The target is a DUF1828 domain-containing protein from Companilactobacillus.

Target sequence: MDTVEMRKAYFEWLRENEKYTELSTNSIRIETPFLDNSLEHIVLYVTNDNPKIIITDNGRTLDNLETHGFTFKIGSPRYILLHSILKMFDLDIFDGEVHIECMEEDFPFAKQKILQGLIRINDLTFLNDVD

Starting nanobody binder, numbered sequentially along the chain: QVQLQESGGGLVQAGGSLRLSCAASGTDISFFTMGWYRQAPGKERELVAGITINDRTFYADSVKSRFTISRDNAKNTVYLQMNSLKPEDTAVYYCAAYNIVTKTYTYWGQGTQVTVSS

Predicted complex (target, then binder):
Amino acid sequence: MDTVEMRKAYFEWLRENEKYTELSTNSIRIETPFLDNSLEHIVLYVTNDNPKIIITDNGRTLDNLETHGFTFKIGSPRYILLHSILKMFDLDIFDGEVHIECMEEDFPFAKQKILQGLIRINDLTFLNDVD
Amino acid sequence: QVQLQESGGGLVQAGGSLRLSCAASGTDISFFTMGWYRQAPGKERELVAGITINDRTFYADSVKSRFTISRDNAKNTVYLQMNSLKPEDTAVYYCAAYNIVTKTYTYWGQGTQVTVSS
Repeated sequence: MDTVEMRKAYFEWLRENEKYTELSTNSIRIETPFLDNSLEHIVLYVTNDNPKIIITDNGRTLDNLETHGFTFKIGSPRYILLHSILKMFDLDIFDGEVHIECMEEDFPFAKQKILQGLIRINDLTFLNDVD
Repeated sequence: QVQLQESGGGLVQAGGSLRLSCAASGTDISFFTMGWYRQAPGKERELVAGITINDRTFYADSVKSRFTISRDNAKNTVYLQMNSLKPEDTAVYYCAAYNIVTKTYTYWGQGTQVTVSS
């Protein structure tokens, strides 16, 4: 087993399975190989908000959960966990969109934060929402 | 019951400063994006400043660099520091809590009058 070849194989796979598409001069769509609870690829959008960038899910995560009947009552266990995930990964929600704001040079770290956060938010479907 | 109560308004001369406070009861403001809005007579209510769950701040263009929003979650209170006040800042100022899940402002205060004389 060769550590150099194992690392190379994974990064080559990741490069081949992640697609960046320019939507406009200020907007990029990223199709990732990571899956949500519907087994669909998580898609991220990056917009320029000079001097910073914003990485967002365009509202898909919360909208998908609500469409499948999962709600977030203020004070419920699911809502408290949502809040904890947002704090943990430095994420905010506005207009139903989960997003992170960063300087352009911090993009790789910010991308990892929002990906982990979205996966964790998807997992809130395993929690019964008991008042 | 959830309540937001503004204080700190009043009459001030142009160039002066005021600090508004918004004390909350019946809820924990750390769960909300908090905002300050204002409404002048005959005009629509407009956003002045907001602060997110992660303390990112945003401001209307007309108040940038002059106003600073902050909060103290331990005191369950939001503040608006208003410096270099202008007559056009005259309005009733409202504190509001934005529910990030329902995409709406769930709670509003009663408002505090700010009057800036020239």

All structures and binding effects described here come from computation rather than measurement.

## Mutant 1

Q: Do T52N, R56L, N99S and Y107V in the binder compromise binding?

A: Yes, predicted binding suffers badly. In the starting binder, Thr52 hydrogen-bonds to target Asp92, Arg56 forms salt bridges with target Asp90 and Asp92, and Asn99 rests on target Ile74, which binder Tyr107 grazes. The mutant cannot be placed reliably, but removing a positive charge beside acidic residues is a plausible cause. The starting design remains the running best.

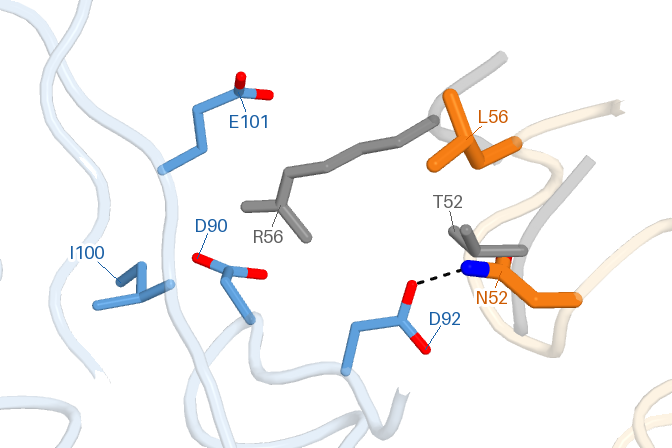
R56L and T52N near target Asp90, Asp92 and Glu101, with old side chains gray, new ones orange and target residues blue. In every panel, a dashed line is a polar contact in that particular model; the text counts only contacts that most of the models share.

## Mutant 2

Q: How do F32R and R56K alter recognition of the target?

A: Predicted recognition worsens sharply, leaving no dependable pose. F32R puts a charge where the binder met hydrophobic target Ile74. R56K keeps its charge, but lysine may not span the target's aspartates as arginine's broad tip does. Either mutation could be responsible, and neither is kept.

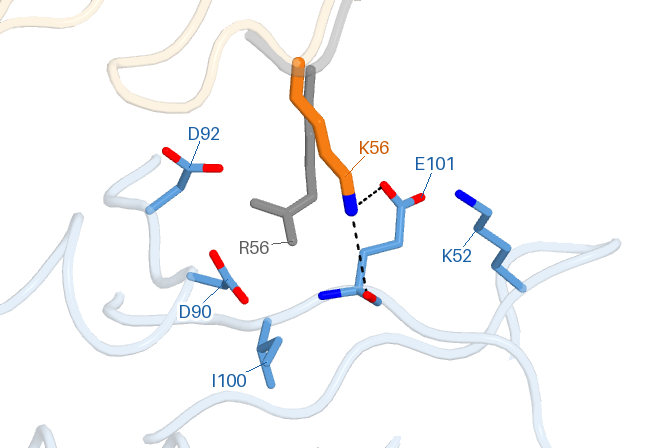
R56K near target Asp90, Asp92 and Glu101.

## Mutant 3

Q: How do V101T and T102S change binding?

A: They boost predicted binding. Binder Thr101 keeps valine's packing against target Phe72 and Tyr79 and adds a hydrogen bond to the Phe72 backbone. A similar shape with an added hydroxyl may explain the gain, since binder residue 102 makes no lasting contact before or after. Both mutations join the running best.

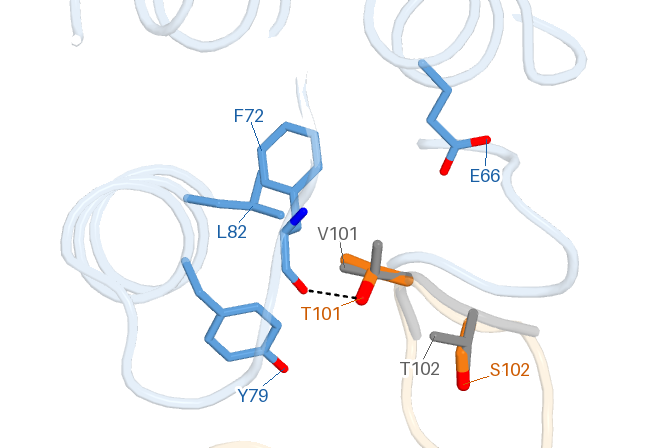
V101T and T102S with target Glu66, Phe72, Tyr79 and Leu82.

## Mutant 4

Q: If the mutant with T52K and Y98N were made, would it lose grip?

A: Yes, its grip is expected to loosen greatly, so it is dropped. Binder Thr52 fits against target Asp92, while binder Tyr98 lies on target Phe94 and hydrogen-bonds to the neighbouring Asp95 backbone. The new pose is uncertain, but lysine may be too long despite its complementary charge, and asparagine lacks tyrosine's reach.

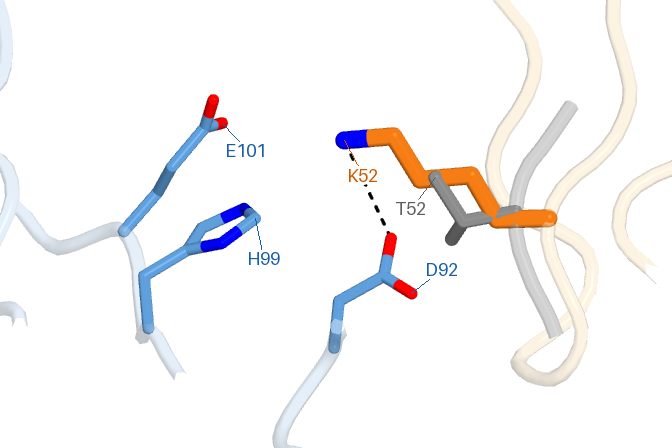
T52K near target Asp92, His99 and Glu101.

## Mutant 5

Q: Do S30T, N54D, Y98R and K103R compromise binding?

A: Yes, severely in the prediction, and none is kept. Binder Asn54 hydrogen-bonds to the backbone of target Leu86 and Leu91. Aspartate cannot donate such bonds and would bring negative charge near target Asp90 and Asp92. That explanation is tentative, because no reliable pose emerges and the other mutations also alter interface residues.

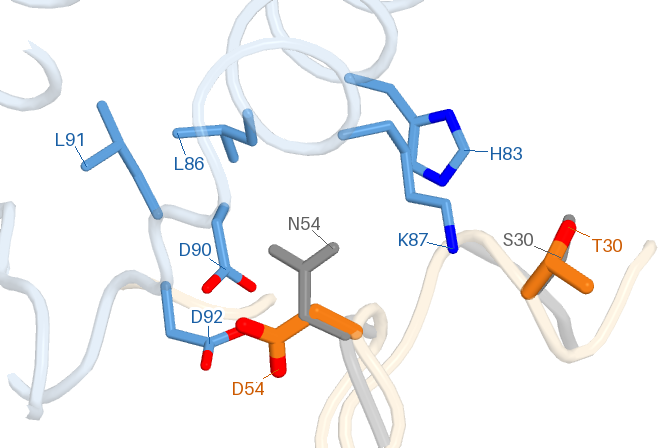
N54D and S30T, overlaid on the earlier pose, with target His83, Leu86, Asp90, Leu91 and Asp92.

## Mutant 6

Q: How do F31Q and I100V alter the way the binder recognises the target?

A: Modelled recognition becomes far worse. Binder Gln31 makes backbone hydrogen bonds with target Tyr79 and His83 but loses the ring's packing against them. Binder Val100 still touches target Ile93 but no longer reaches Tyr79. Thinner hydrophobic cover on this target helix probably costs the mutant, which is set aside.

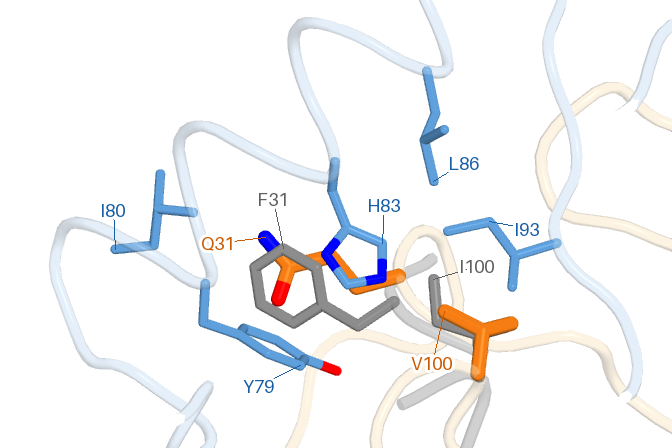
F31Q and I100V with target Tyr79, His83 and Ile93.

## Mutant 7

Q: Briefly, what do T33I and F58R do to binding?

A: They strengthen predicted binding and are carried forward. Neither old side chain touches the target consistently. Now binder Arg58 forms a salt bridge with target Glu101, and binder Ile33 brushes target Ile93 and Phe94. Extra positive charge seems to suit this acidic region, although the mutations are not tested separately.

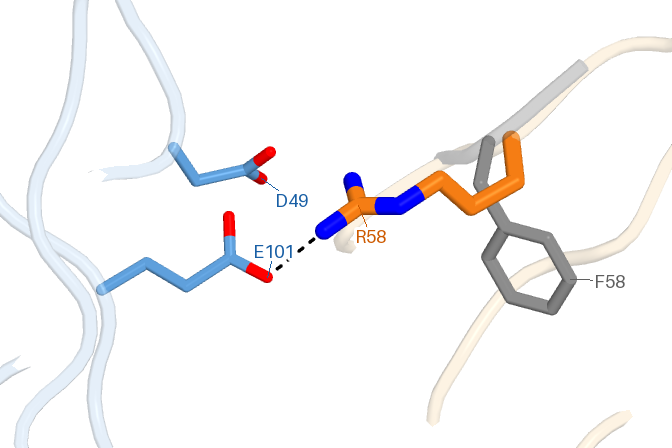
F58R with target Asp49 and Glu101.

## Mutant 8

Q: Would a mutant carrying F31Y, T52P, Y98H and N99L lose grip?

A: Yes, its computed grip is far looser, and it is discarded. The replaced residues contact target Tyr79, His83, Asp92, Phe94 and Ile74. Proline removes the hydroxyl that binder Thr52 offers target Asp92 and could distort the CDR2 loop, but without a trustworthy pose the cause stays open.

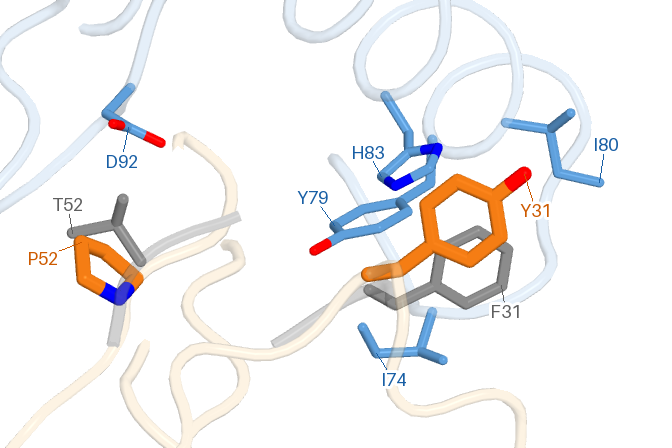
F31Y and T52P, overlaid on the earlier pose, with target Tyr79, His83 and Asp92.

## Mutant 9

Q: Do F31Y, F32L, Y98K and N99A compromise binding?

A: No, they strengthen it in the prediction, giving a new running best. Binder Lys98 trades tyrosine's packing on target Phe94 for a hydrogen bond to its backbone and a salt bridge with target Asp95. Binder Ala99 touches target Tyr79 as well as Ile74, while binder Tyr31 and Leu32 preserve their predecessors' contacts.

The new charge pair and packing may share the credit. Binder Thr101 loses its hydrogen bond to target Phe72, so that bond appears dispensable here.

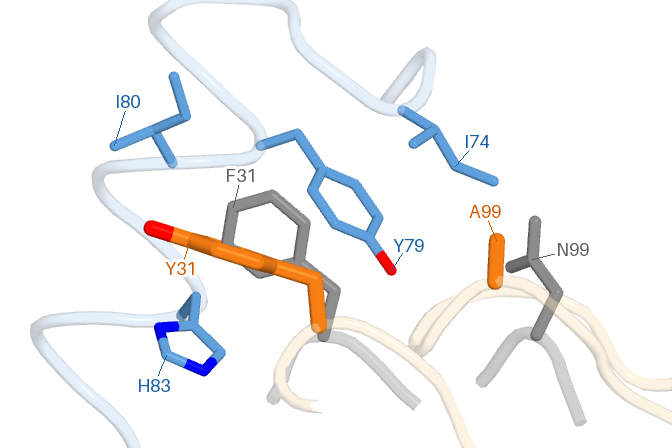
F31Y and N99A with target Ile74, Tyr79 and His83.

## Mutant 10

Q: How do N54L and K98T alter recognition?

A: Predicted recognition worsens, and neither is kept. Binder Leu54 lies against target Lys87, Asp90, Leu91 and Asp92 but makes none of asparagine's hydrogen bonds. Binder Thr98 gives up lysine's links to target Phe94 and Asp95. The new packing apparently cannot repay these polar losses.

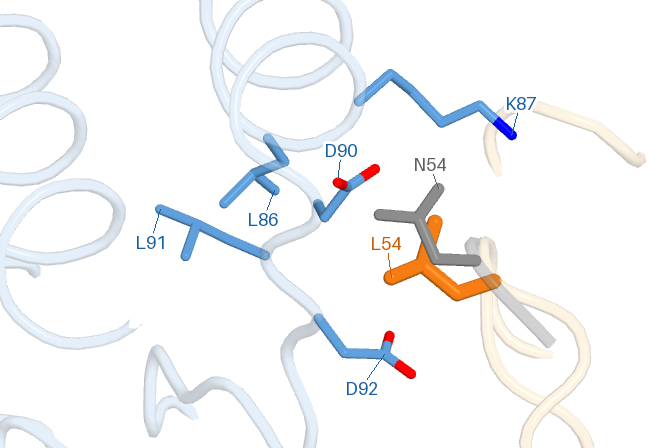
N54L with target Leu86, Lys87, Asp90, Leu91 and Asp92.

## Mutant 11

Q: In short, how do Y31N, L32G, R56Y and R58L change binding?

A: They erode modelled binding heavily, so the running best stands. Y31N and L32G strip away bulk that covered target Tyr79, His83 and Ile74, while R56Y and R58L remove positive charge near the target's acidic patch. Both regions probably suffer, though the pose is too uncertain to show how.

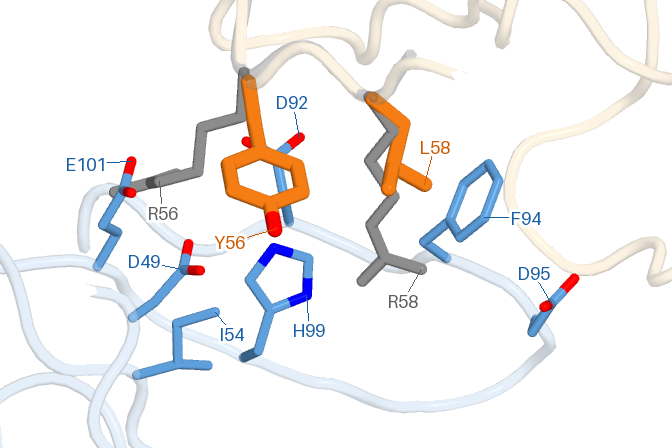
R56Y and R58L with target Asp92, Phe94 and Glu101.

## Mutant 12

Q: If Y31F and R58K were introduced, would the binder lose grip?

A: No, its predicted grip stays about the same. Binder Phe31 meets target Tyr79 and His83 as tyrosine does, suggesting that the ring matters more than the hydroxyl. In the running best, Arg58 now leans on target Phe94, and lysine does likewise. With no clear gain, neither mutation is adopted.

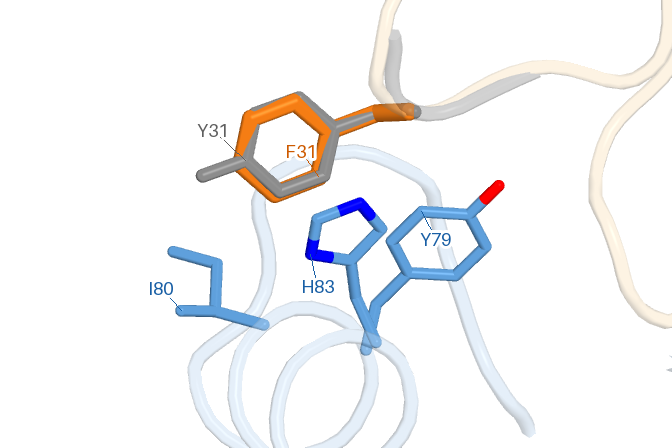
Y31F with target Tyr79, Ile80 and His83.

## Mutant 13

Q: Is binding compromised by T52I, N54L, T101E and S102P?

A: Yes, predicted binding falls steeply, and the mutant is dropped. T52I and N54L remove side chains that hydrogen-bond to the target between Leu86 and Asp92. T101E brings charge toward hydrophobic target Leu62 and Phe72, and proline may constrain the binder's CDR3 loop. No convincing pose is available to distinguish these possibilities.

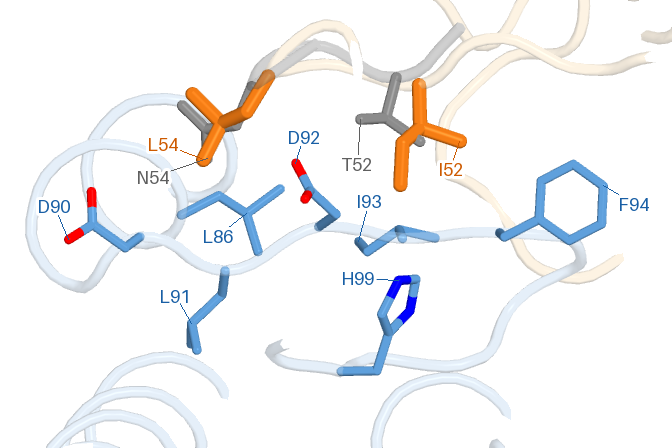
N54L and T52I with target Leu86, Leu91, Asp92 and Phe94.

## Mutant 14

Q: How do Y31S, I53K, R56H and R58Q affect recognition?

A: Computed recognition is much poorer, and none is retained. Binder His56 hydrogen-bonds to target Glu101 but lacks the salt bridges to target Asp90 and Asp92, and binder Ser31 no longer packs against target Tyr79. These losses seem the likeliest causes, since binder Lys53 still touches target His83 and Leu86, and binder Gln58 still touches target Phe94.

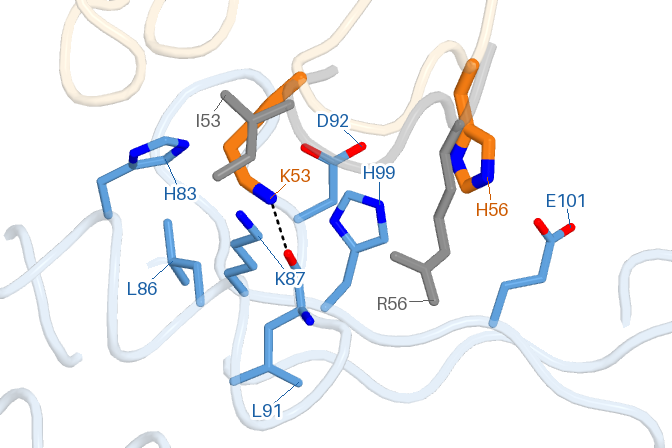
I53K and R56H with target His83, Leu86, Asp92 and Glu101.

## Mutant 15

Q: Put briefly, how do L32F and R58F change binding?

A: They erode predicted binding, so these reversions are dropped. Binder Phe32 meets target Ile74 as leucine does, but binder Phe58 finds no stable partner. Target Phe94 also loses its packing with binder Ile33 and Thr52 and its hydrogen bond with binder Lys98. A long, flexible side chain at binder position 58 may support this cluster.

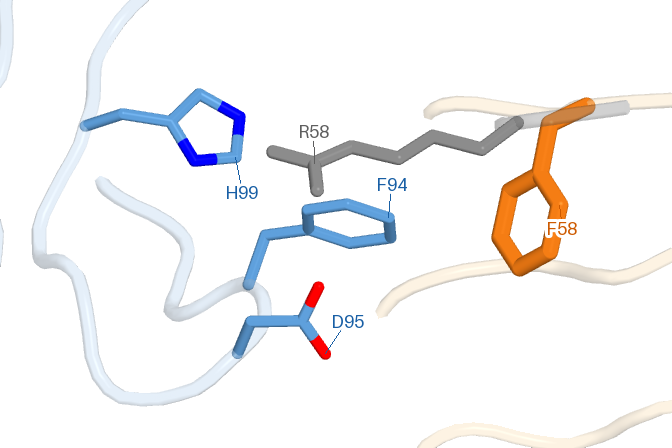
R58F with target Phe94, Asp95 and His99.

## Mutant 16

Q: Would the binder lose grip with I53H and R56Y?

A: Yes, its grip is predicted to slacken greatly, and the running best stands. Binder His53 remains against the target helix but loses the backbone hydrogen bonds with target Lys87 and Asp92. Binder Tyr56 only rests on target Glu101, without arginine's salt bridges. Rings seem a poor substitute for this polar network.

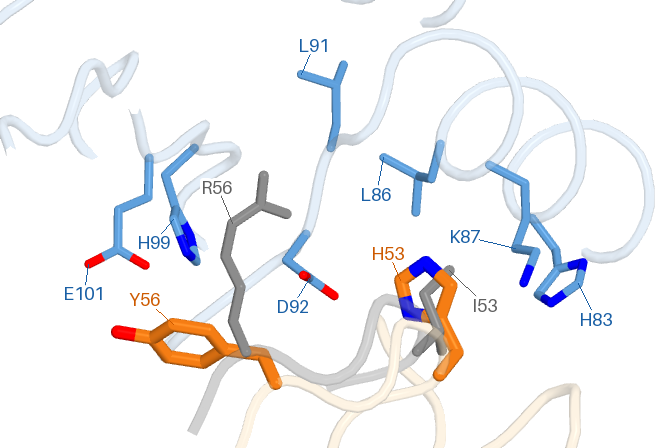
I53H and R56Y with target His83, Lys87, Asp92 and Glu101.

## Mutant 17

Q: Do T52A, I53V, R56P and R58E compromise binding?

A: Yes, predicted binding is far weaker, and none is kept. Binder Ala52 loses the hydrogen bond to target Asp92, binder Val53 no longer reaches target Leu86, and binder Pro56 forms no salt bridges. Binder Glu58 loses contact with target Phe94, and its charge may be unwelcome near the acidic patch.

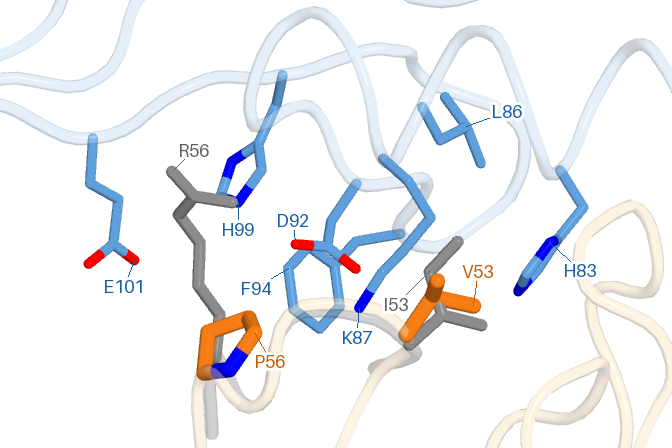
R56P and I53V with target His83, Leu86, Asp92 and Phe94.

## What the target wants

The overall best is mutant 9, predicted to bind far better than the start, with a confidently modelled interface. It carries F31Y, F32L, T33I, F58R, Y98K, N99A, V101T and T102S.

Its sequence: QVQLQESGGGLVQAGGSLRLSCAASGTDISYLIMGWYRQAPGKERELVAGITINDRTRYADSVKSRFTISRDNAKNTVYLQMNSLKPEDTAVYYCAAKAITSKTYTYWGQGTQVTVSS

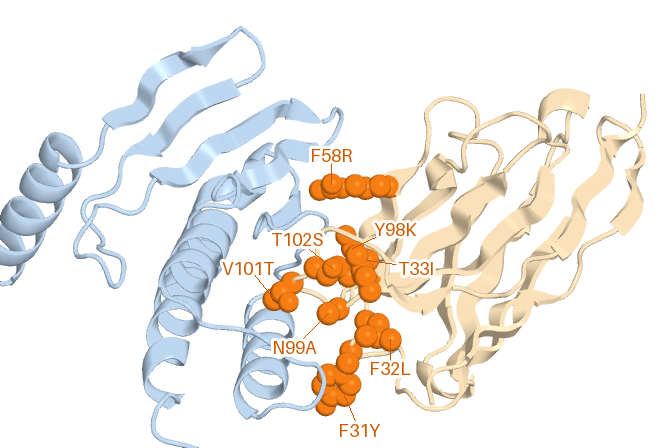
The whole final complex, with the target pale blue, the binder pale orange and side chains that differ from the start as orange spheres.

The predictions favor a CDR2 that complements the target's acidic loop. Binder Thr52 supplies a small hydrogen-bonding side chain for target Asp92, binder Asn54 an amide for the target backbone, and binder Arg56 a positive charge for target Asp90 and Asp92. Among them, binder Ile53 lies against the target helix. Every mutant that alters these positions fares worse, although none changes one alone.

They also favor hydrophobic cover for target Ile74, Tyr79 and His83, provided in the binder by an aromatic ring at 31, a nonpolar residue at 32, small Ala99 and Ile100. Binder Thr101 is a compact, uncharged partner for target Phe72. Around target Phe94 and Asp95, the favored binder has Ile33, Lys98 and either arginine or lysine at 58.

The predictions disfavor combinations that remove the binder's Arg56, trade CDR2 hydrogen bonds for bulk, shrink the ring at 31, or introduce proline or acidic residues at the loop positions tested.